Mutating a nanobody against a HIRAN protein

The target is a HIRAN protein from a Porticoccaceae bacterium, possibly just one domain of it: MAQLMKRRDFINNLLVLPVLGFFPAGQPVVKPTTDQTGDLLLQETPIAGFHYYDGEIIFYDLYSGMALELRREPDNRKDSNAIEIYCPLGKLGYVPRAANTTLAQMMDRGIALKAELTQVKESIDTWEMARFKVWV

The starting binder is a 120-residue nanobody: QVQLQESGGGLVQAGGSLRLSCAASGSTSSIAAMGWYRQAPGKQRELLASITLFGRASYADSVKDRFTISRDNAKNTVYLQINSLKPEDTAVYYCNSEVAGPLDPGDTYWGQGTQVTVSS

Modelled complex:
């Protein structure tokens, strides 16, 4: 339910007077979710496997805003869309499988992705201890 | 892929105890964290306790003096000891696992649940 507005994909055309006999029927134009001068936020998710890799050991060295490196792992035996997440201090985990398909396709087409930590906190909800965003 | 099977639920009188178990099978070498949730009819699913691969346990405030989570990595099993049970503890109890091992980008898996019913 939380993704209602961003999943509508309409084409918005500037509607001028219709040429004779044409229908100015809908306005399928979808405005971009960001302005021209800003980055396009693609997603913000937890880090999958954070407790399996280095993140728990280096937890107190992590902070919101820390730059992350995404590394494609297309030969991963479990998922050809795999994307590893590194910080300067080590491997933090993966982009979750449920959220990696679009990013993997973008990276495979040469699109540079940016990533950074957005949330680092101790939590009973271990899935929410480390979150990160990805943008272009 | 990981499959989770809960057991140990049942009918118990108030003040009693139960030990719930959750056995993991399949690609278990990729399990990073496991947790216990419950859901009473008409209520949202509630996180009760979690335990990391390294054994760090965390608890919701509502249960931390009555519930204990533990795991046996050799058996790929997580346990929830639930003591001093109250009628309000009546719910379906679910095990969950985060799977994101050395070769696995990760996903969350759920068991089918085990019913706990506390009679007054």
């Amino acid at each position: 339910m939380a993704q209602l507005m961003k999943r509508r994909d309409f084409i918005n055309n500037l509607l001028v007077l219709p040429v004779l006999g044409f229908f100015p029927a809908g306005q399928p134009v979808v405005k971009p979710t960001t302005d021209q001068t800003g980055d396009l936020l693609l997603q913000e998710t937890p880090i999958a496997g954070f407790h399996y890799y280095d993140g728990e050991i280096i937890f107190y060295d992590l902070y919101s805003g820390m730059a992350l490196e995404l590394r494609r792992e297309p030969d991963n035996r479990k998922d050809s869309n795999a994307i590893e997440i590194y910080c300067p201090l080590g491997k933090l985990g993966y982009v979750p499988r449920a959220a990696n398909t679009t990013l993997a396709q973008m990276m495979d087409r040469g699109i540079a992705l940016k990533a950074e930590l957005t949330q680092v906190k101790e939590s009973i909800d271990t899935w929410e201890m480390a979150r990160f965003k990805v943008w272009v | 892929q990981v499959q989770l099977q809960e057991s140990g639920g049942g009918l118990v009188q108030a003040g009693g105890s139960l030990r719930l178990s959750c056995a993991a099978s399949g690609s278990t070498s990729s399990i990073a964290a496991m947790g216990w949730y419950r859901q009473a009819p008409g209520k949202q699913r509630e996180l009760l306790a979690s335990i990391t691969l390294f054994g760090r346990a965390s608890y919701a405030d509502s249960v931390k003096d009555r519930f204990t989570i533990s795991r046996d990595n050799a058996k790929n099993t997580v346990y929830l000891q639930i003591n001093s049970l109250k009628p309000e503890d009546t719910a379906v109890y679910y095990c969950n696992s985060e799977v994101a091992g050395p070769l696995d980008p990760g996903d969350t898996y759920w068991g089918q649940g085990t019913q706990v019913t506390v009679s007054s």

The site spans the target's helical H51, Y52 and E56, strand residue Y94, and loops around Y53, N76, R97 and E122 to M129. Numbering is sequential along each chain, not by an antibody scheme. All structures and binding effects here are computed, not measured. Each round mutates the baseline, the best design so far.

Round 1 tries L53N+G101S. Binder L53 in CDR2 rests against target Y52, and the backbone of G101 in CDR3 hydrogen-bonds to target Y53. The pair is predicted to diminish binding. No reliable pose emerges, and either mutation could be responsible.

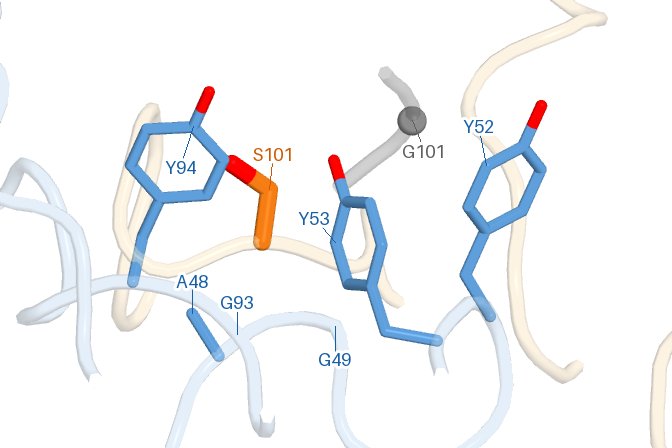
G101S overlaid on the earlier pose near target Y52 and Y53, with old side chains gray, new ones orange and target residues blue. Dashes in these pictures mark polar contacts in a single prediction; the discussion ignores those that don't recur across predictions.

Round 2 tests S58H+G106A. In CDR2, S58 packs against target I124, while G106 in CDR3 grazes target R97. The variant is predicted to bind more tightly and becomes the baseline. H58 lies along target E122, S123, I124 and M129, hydrogen-bonding to E122 and the S123 backbone. A106 makes no lasting contact, so the histidine's reach is the likelier explanation, though it is not tested alone.

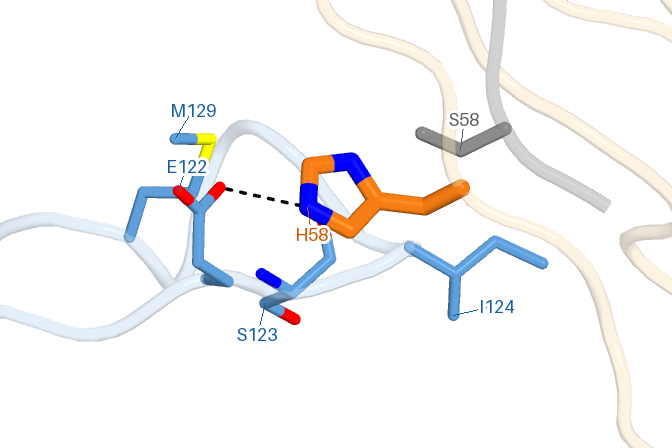
S58H beside target E122, S123, I124 and M129.

Round 3 combines H58Y+A100G. H58 holds the contacts just described, and A100 in CDR3 sits against target Y52 and Y53. The combination is predicted to be advantageous, and both mutations carry forward. Y58 keeps the packing and the E122 hydrogen bond but not the S123 bond, while G100 only brushes the target. Binder D104 gains a salt bridge to target R97, and binder R56 loses one to E122. A larger ring or a more flexible CDR3 could explain the gain.

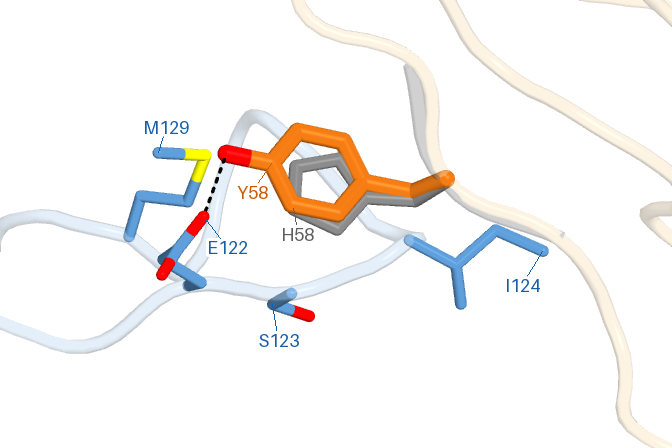
H58Y by target E122, I124 and M129, with the old binder overlaid on the new pose.

Round 4 makes P102L, in CDR3, where the proline now nestles against target N76, A82 and Y94. The mutant is predicted to bind more weakly. Leucine lies against target Y52 and Y53 instead, and binder G101 loses its hydrogen bond. Proline's rigid ring probably shapes the loop for this surface.

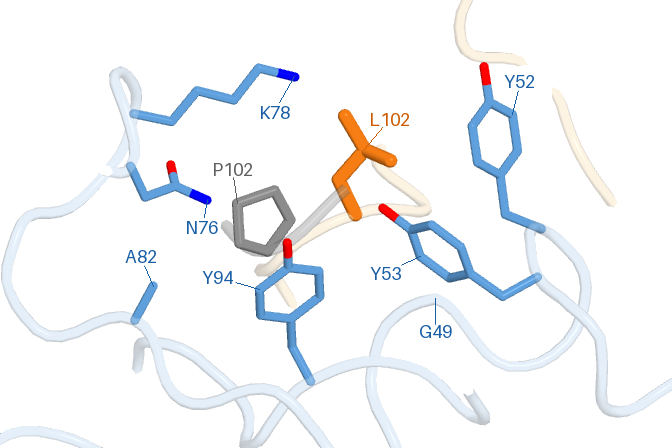
P102L among target Y52, Y53, N76, A82 and Y94.

Round 5 introduces S50T+A106P. S50 in CDR2 packs on target I124 and hydrogen-bonds to its backbone; A106, in this baseline, contacts target K6. The pair is predicted to be severely damaging. The pose shifts, leaving T50 skimming target T126 and P106 against W127. Threonine's extra methyl may crowd the I124 contact, or proline may redirect CDR3.

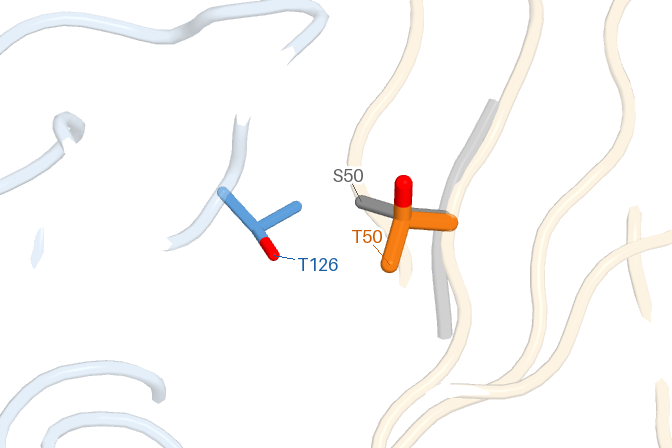
S50T near target T126, with the old binder overlaid on the new pose.

Round 6 pairs S30E+G101S. S30 in CDR1 lightly touches target Y52, and G101 has its backbone bond to target Y53. The variant is predicted to bind far more weakly. Without a dependable pose the cause is uncertain, although G101S is shared with round 1.

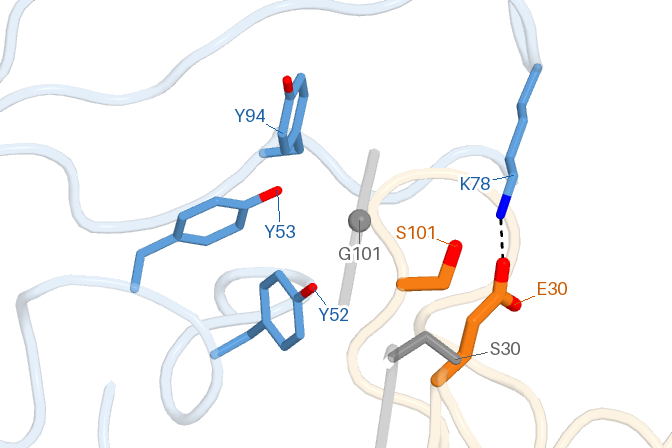
G101S and S30E near target Y52, Y53, K78 and Y94.

Round 7 alters CDR2 with T52H+R56H. Binder T52 packs against target H51 and E56 and hydrogen-bonds to the latter, while binder R56 bonds to that glutamate's backbone. These mutations are predicted to diminish binding sharply. The complex has no convincing pose; histidine may be too bulky to replace threonine, or too short to replace arginine.

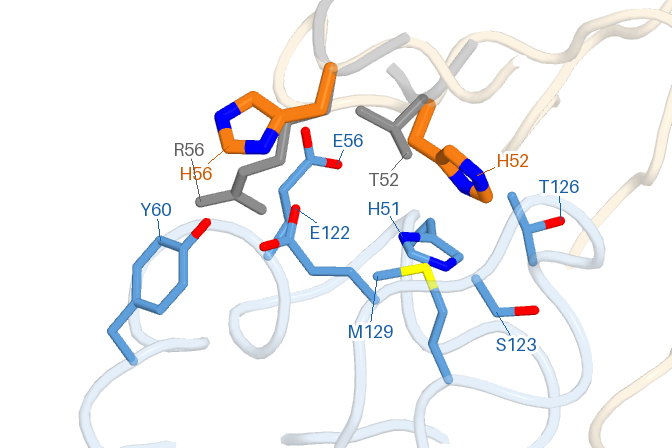
T52H and R56H overlaid on the earlier pose near target H51 and E56.

Round 8 tries I31M+G101S. I31 in CDR1 grazes target Y52, while G101 bonds to target Y53. The pair is predicted to be highly damaging. M31 finds no stable contact, S101 loses the Y53 bond, and binder P102 leaves target Y94. Glycine permits backbone angles that serine disfavors, which could explain every G101S result, but that mutation is never isolated.

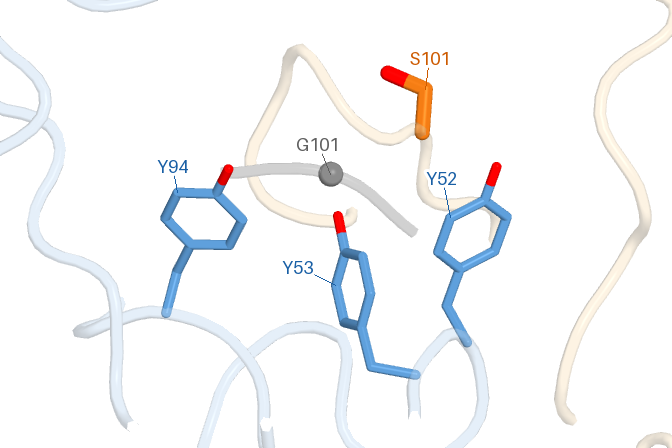
G101S near target Y52, Y53 and Y94.

Round 9 tests P102F+P105F. These CDR3 prolines rest on the target, P102 against N76, A82 and Y94, and P105 against W127. The mutant is predicted to bind much more weakly. No credible pose is found, perhaps because the phenylalanines add bulk while removing backbone restraint.

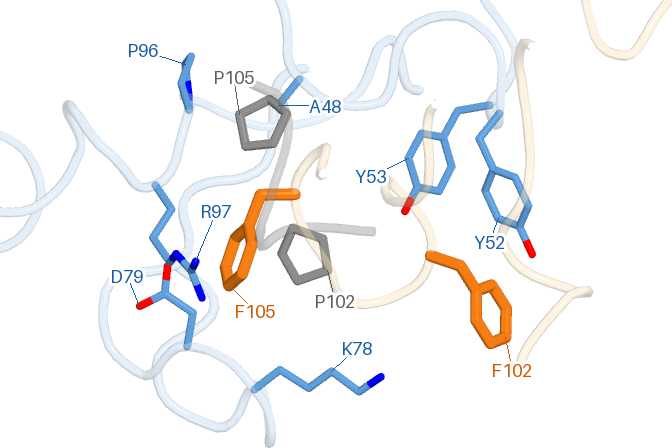
P102F and P105F overlaid on the earlier pose near target Y52, Y53 and R97.

Round 10 makes S30F+P105S. S30 brushes target Y52, and P105 leans on target W127. The pair is predicted to be tolerated, with little change, and the baseline stays. F30 skims target Y52 and K78, S105 only grazes W127, and binder D104 loses its salt bridge. Proline at 105 seems dispensable, unless the mutations offset each other.

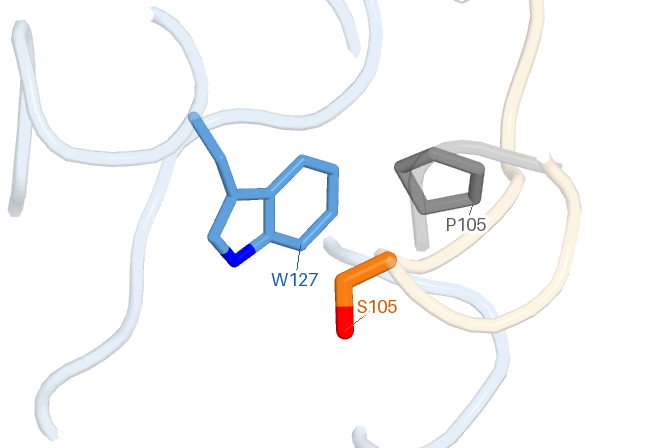
P105S by target W127, with the old binder overlaid on the new pose.

Round 11 combines S50F+L103D. S50 bonds to the target's I124 backbone, and L103 in CDR3 has slight contact with target R97. Together they are predicted to diminish binding greatly. No pose is well supported. Phenylalanine lacks serine's hydroxyl and may not fit, though the aspartate could also contribute.

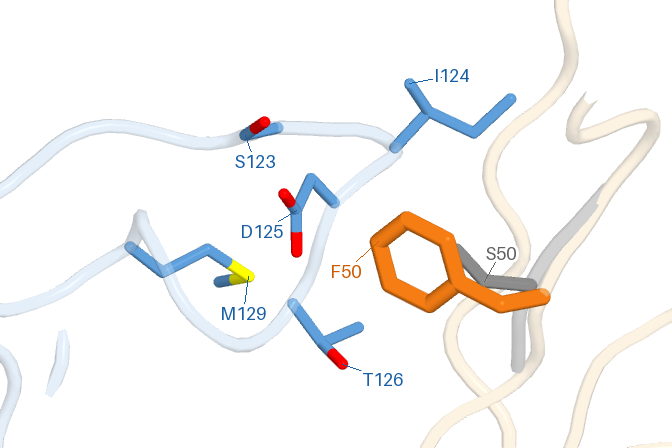
S50F overlaid on the earlier pose near target I124, D125 and T126.

Round 12 introduces A32P in CDR1, where alanine sits against target H51 and Y52. The mutation is predicted to be damaging. Proline keeps those contacts, but binder S29 loses its backbone hydrogen bond to target Y52, and binder P105 leaves W127. The constrained backbone may distort CDR1.

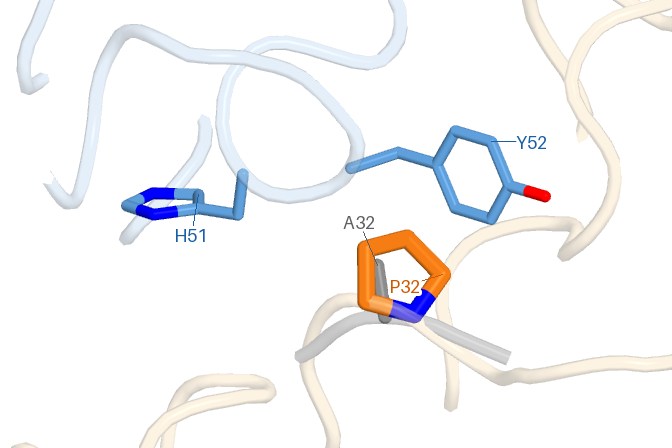
A32P beside target H51 and Y52.

Round 13 tries L103Y+T108Y in CDR3. L103 grazes target R97, and T108 brushes target L4 and W127. The variant is predicted to bind far more weakly. It has no trustworthy pose, and the faint original contacts do not explain the result.

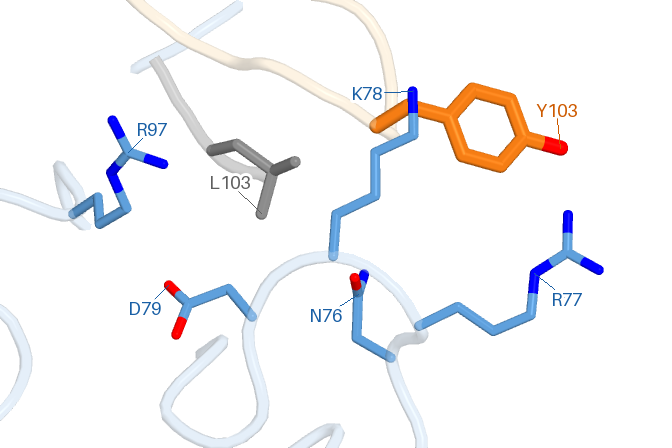
L103Y overlaid on the earlier pose near target N76, D79 and R97.

Round 14 tests Y58N. The tyrosine covers target E122, S123, I124 and M129 and hydrogen-bonds to E122. This single mutation is predicted to be severely damaging. No reliable pose remains. Asparagine can form hydrogen bonds but, like the original serine, lacks the ring of histidine or tyrosine, suggesting that broad packing matters here.

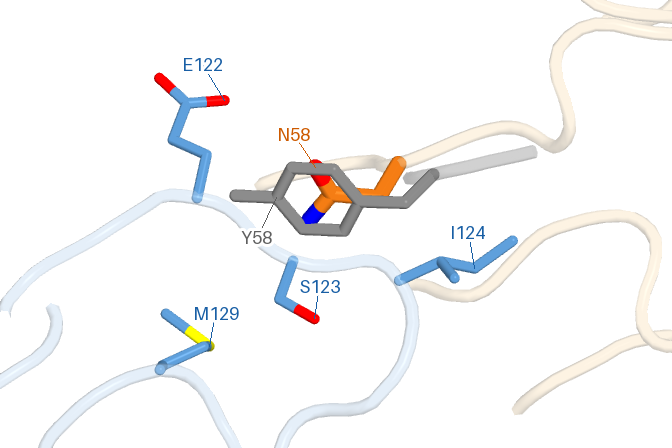
Y58N near target E122, S123, I124 and M129.

Round 15 makes S30A, at a serine with only glancing contact to target Y52. It is predicted to be tolerated, leaving binding about the same, and is not kept. Alanine touches Y52 just as lightly, so the hydroxyl appears unimportant. Binder D104 again loses its salt bridge at no evident cost.

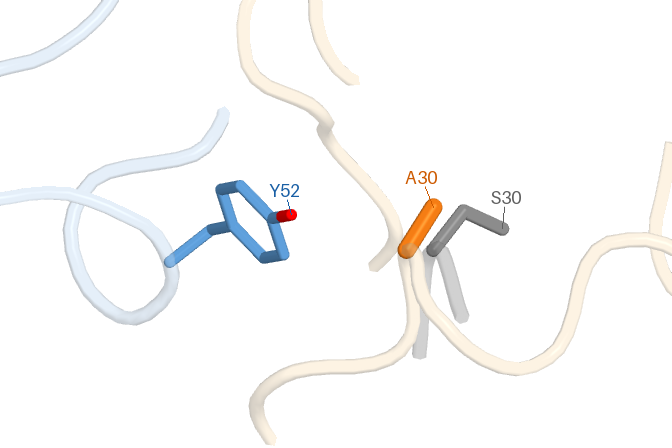
S30A beside target Y52.

Round 16 introduces L53K. In this baseline, binder L53 only skims target H51, Y52 and E56. The mutant is predicted to bind more weakly. Lysine packs on target Y52 and hydrogen-bonds to its backbone, but binder Y58 loses its bond to E122, and D104 its salt bridge. The local gain may come at the expense of fit elsewhere.

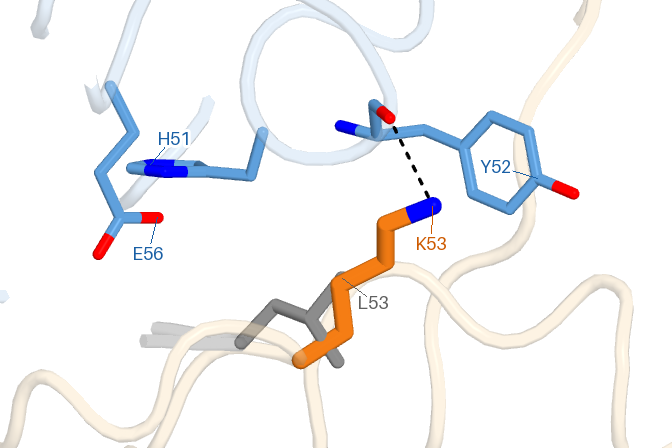
L53K near target H51, Y52 and E56.

Round 17 pairs A32L+T52K. Binder A32 packs against target H51 and Y52, and binder T52 against target H51 and E56, hydrogen-bonding to the glutamate. The pair is predicted to diminish binding steeply. No convincing pose results. Although lysine could complement the glutamate's charge, both replacements are larger and may crowd the helix.

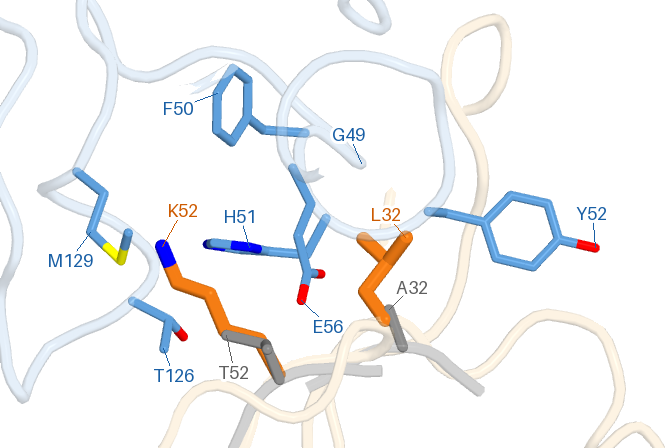
T52K and A32L overlaid on the earlier pose near target H51, Y52 and E56.

Round 18 tries A106G, restoring the starting residue where alanine contacts target K6. The reversal is predicted to boost binding and becomes the baseline. Glycine has no persistent target contact, and binder D104 loses its salt bridge, so contacts do not explain the gain; loop flexibility might. This also suggests that S58H drove the improvement in round 2.

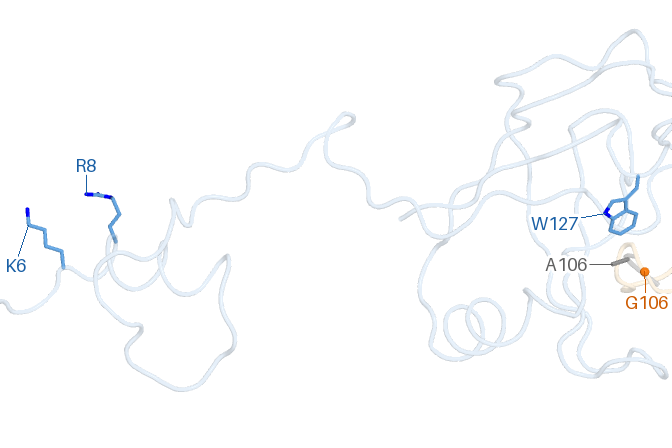
A106G near target K6, R8 and W127.

The best design overall comes from round 18 and differs from the start by S58Y+A100G. It is predicted to bind far more tightly than the starting nanobody, with moderate confidence in the modelled interface: QVQLQESGGGLVQAGGSLRLSCAASGSTSSIAAMGWYRQAPGKQRELLASITLFGRAYYADSVKDRFTISRDNAKNTVYLQINSLKPEDTAVYYCNSEVGGPLDPGDTYWGQGTQVTVSS

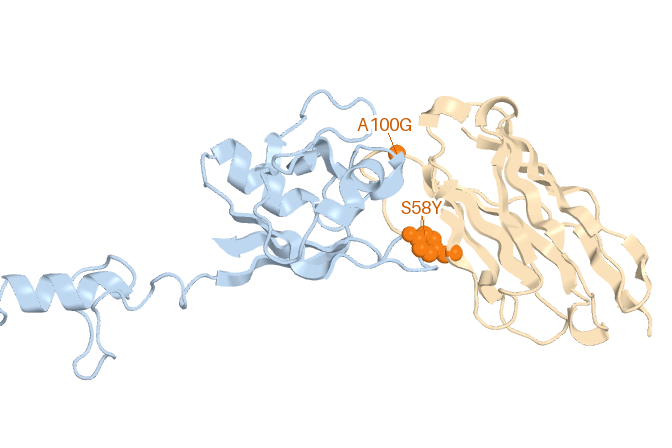
The final complex, with the target pale blue, the binder pale orange and side chains that differ from the start as orange spheres.

Against this target, the predictions favor an aromatic hydrogen-bonding residue at binder position 58, tyrosine in the best design, to cover target E122, S123, I124 and M129. They favor small residues nearby: binder S50 against the target's I124 backbone, and binder A32 and T52 against the helix bearing H51, Y52 and E56. Binder R56 adds a bond to that helix's backbone.

In CDR3, they favor glycine at 106, probably glycines at 100 and 101, and proline at 102 to meet target N76, A82 and Y94. Binder E98 and P105 pack on target W127, and D104 bonds to the backbone of target R97 and A98 without appearing to need a salt bridge. Positions 30 and 105 seem to allow some variation.

The predictions argue against asparagine at binder position 58, proline at 32, lysine at 53 and leucine at 102. On evidence from paired mutations only, they also discourage serine at 101 and larger side chains at 50 and 52.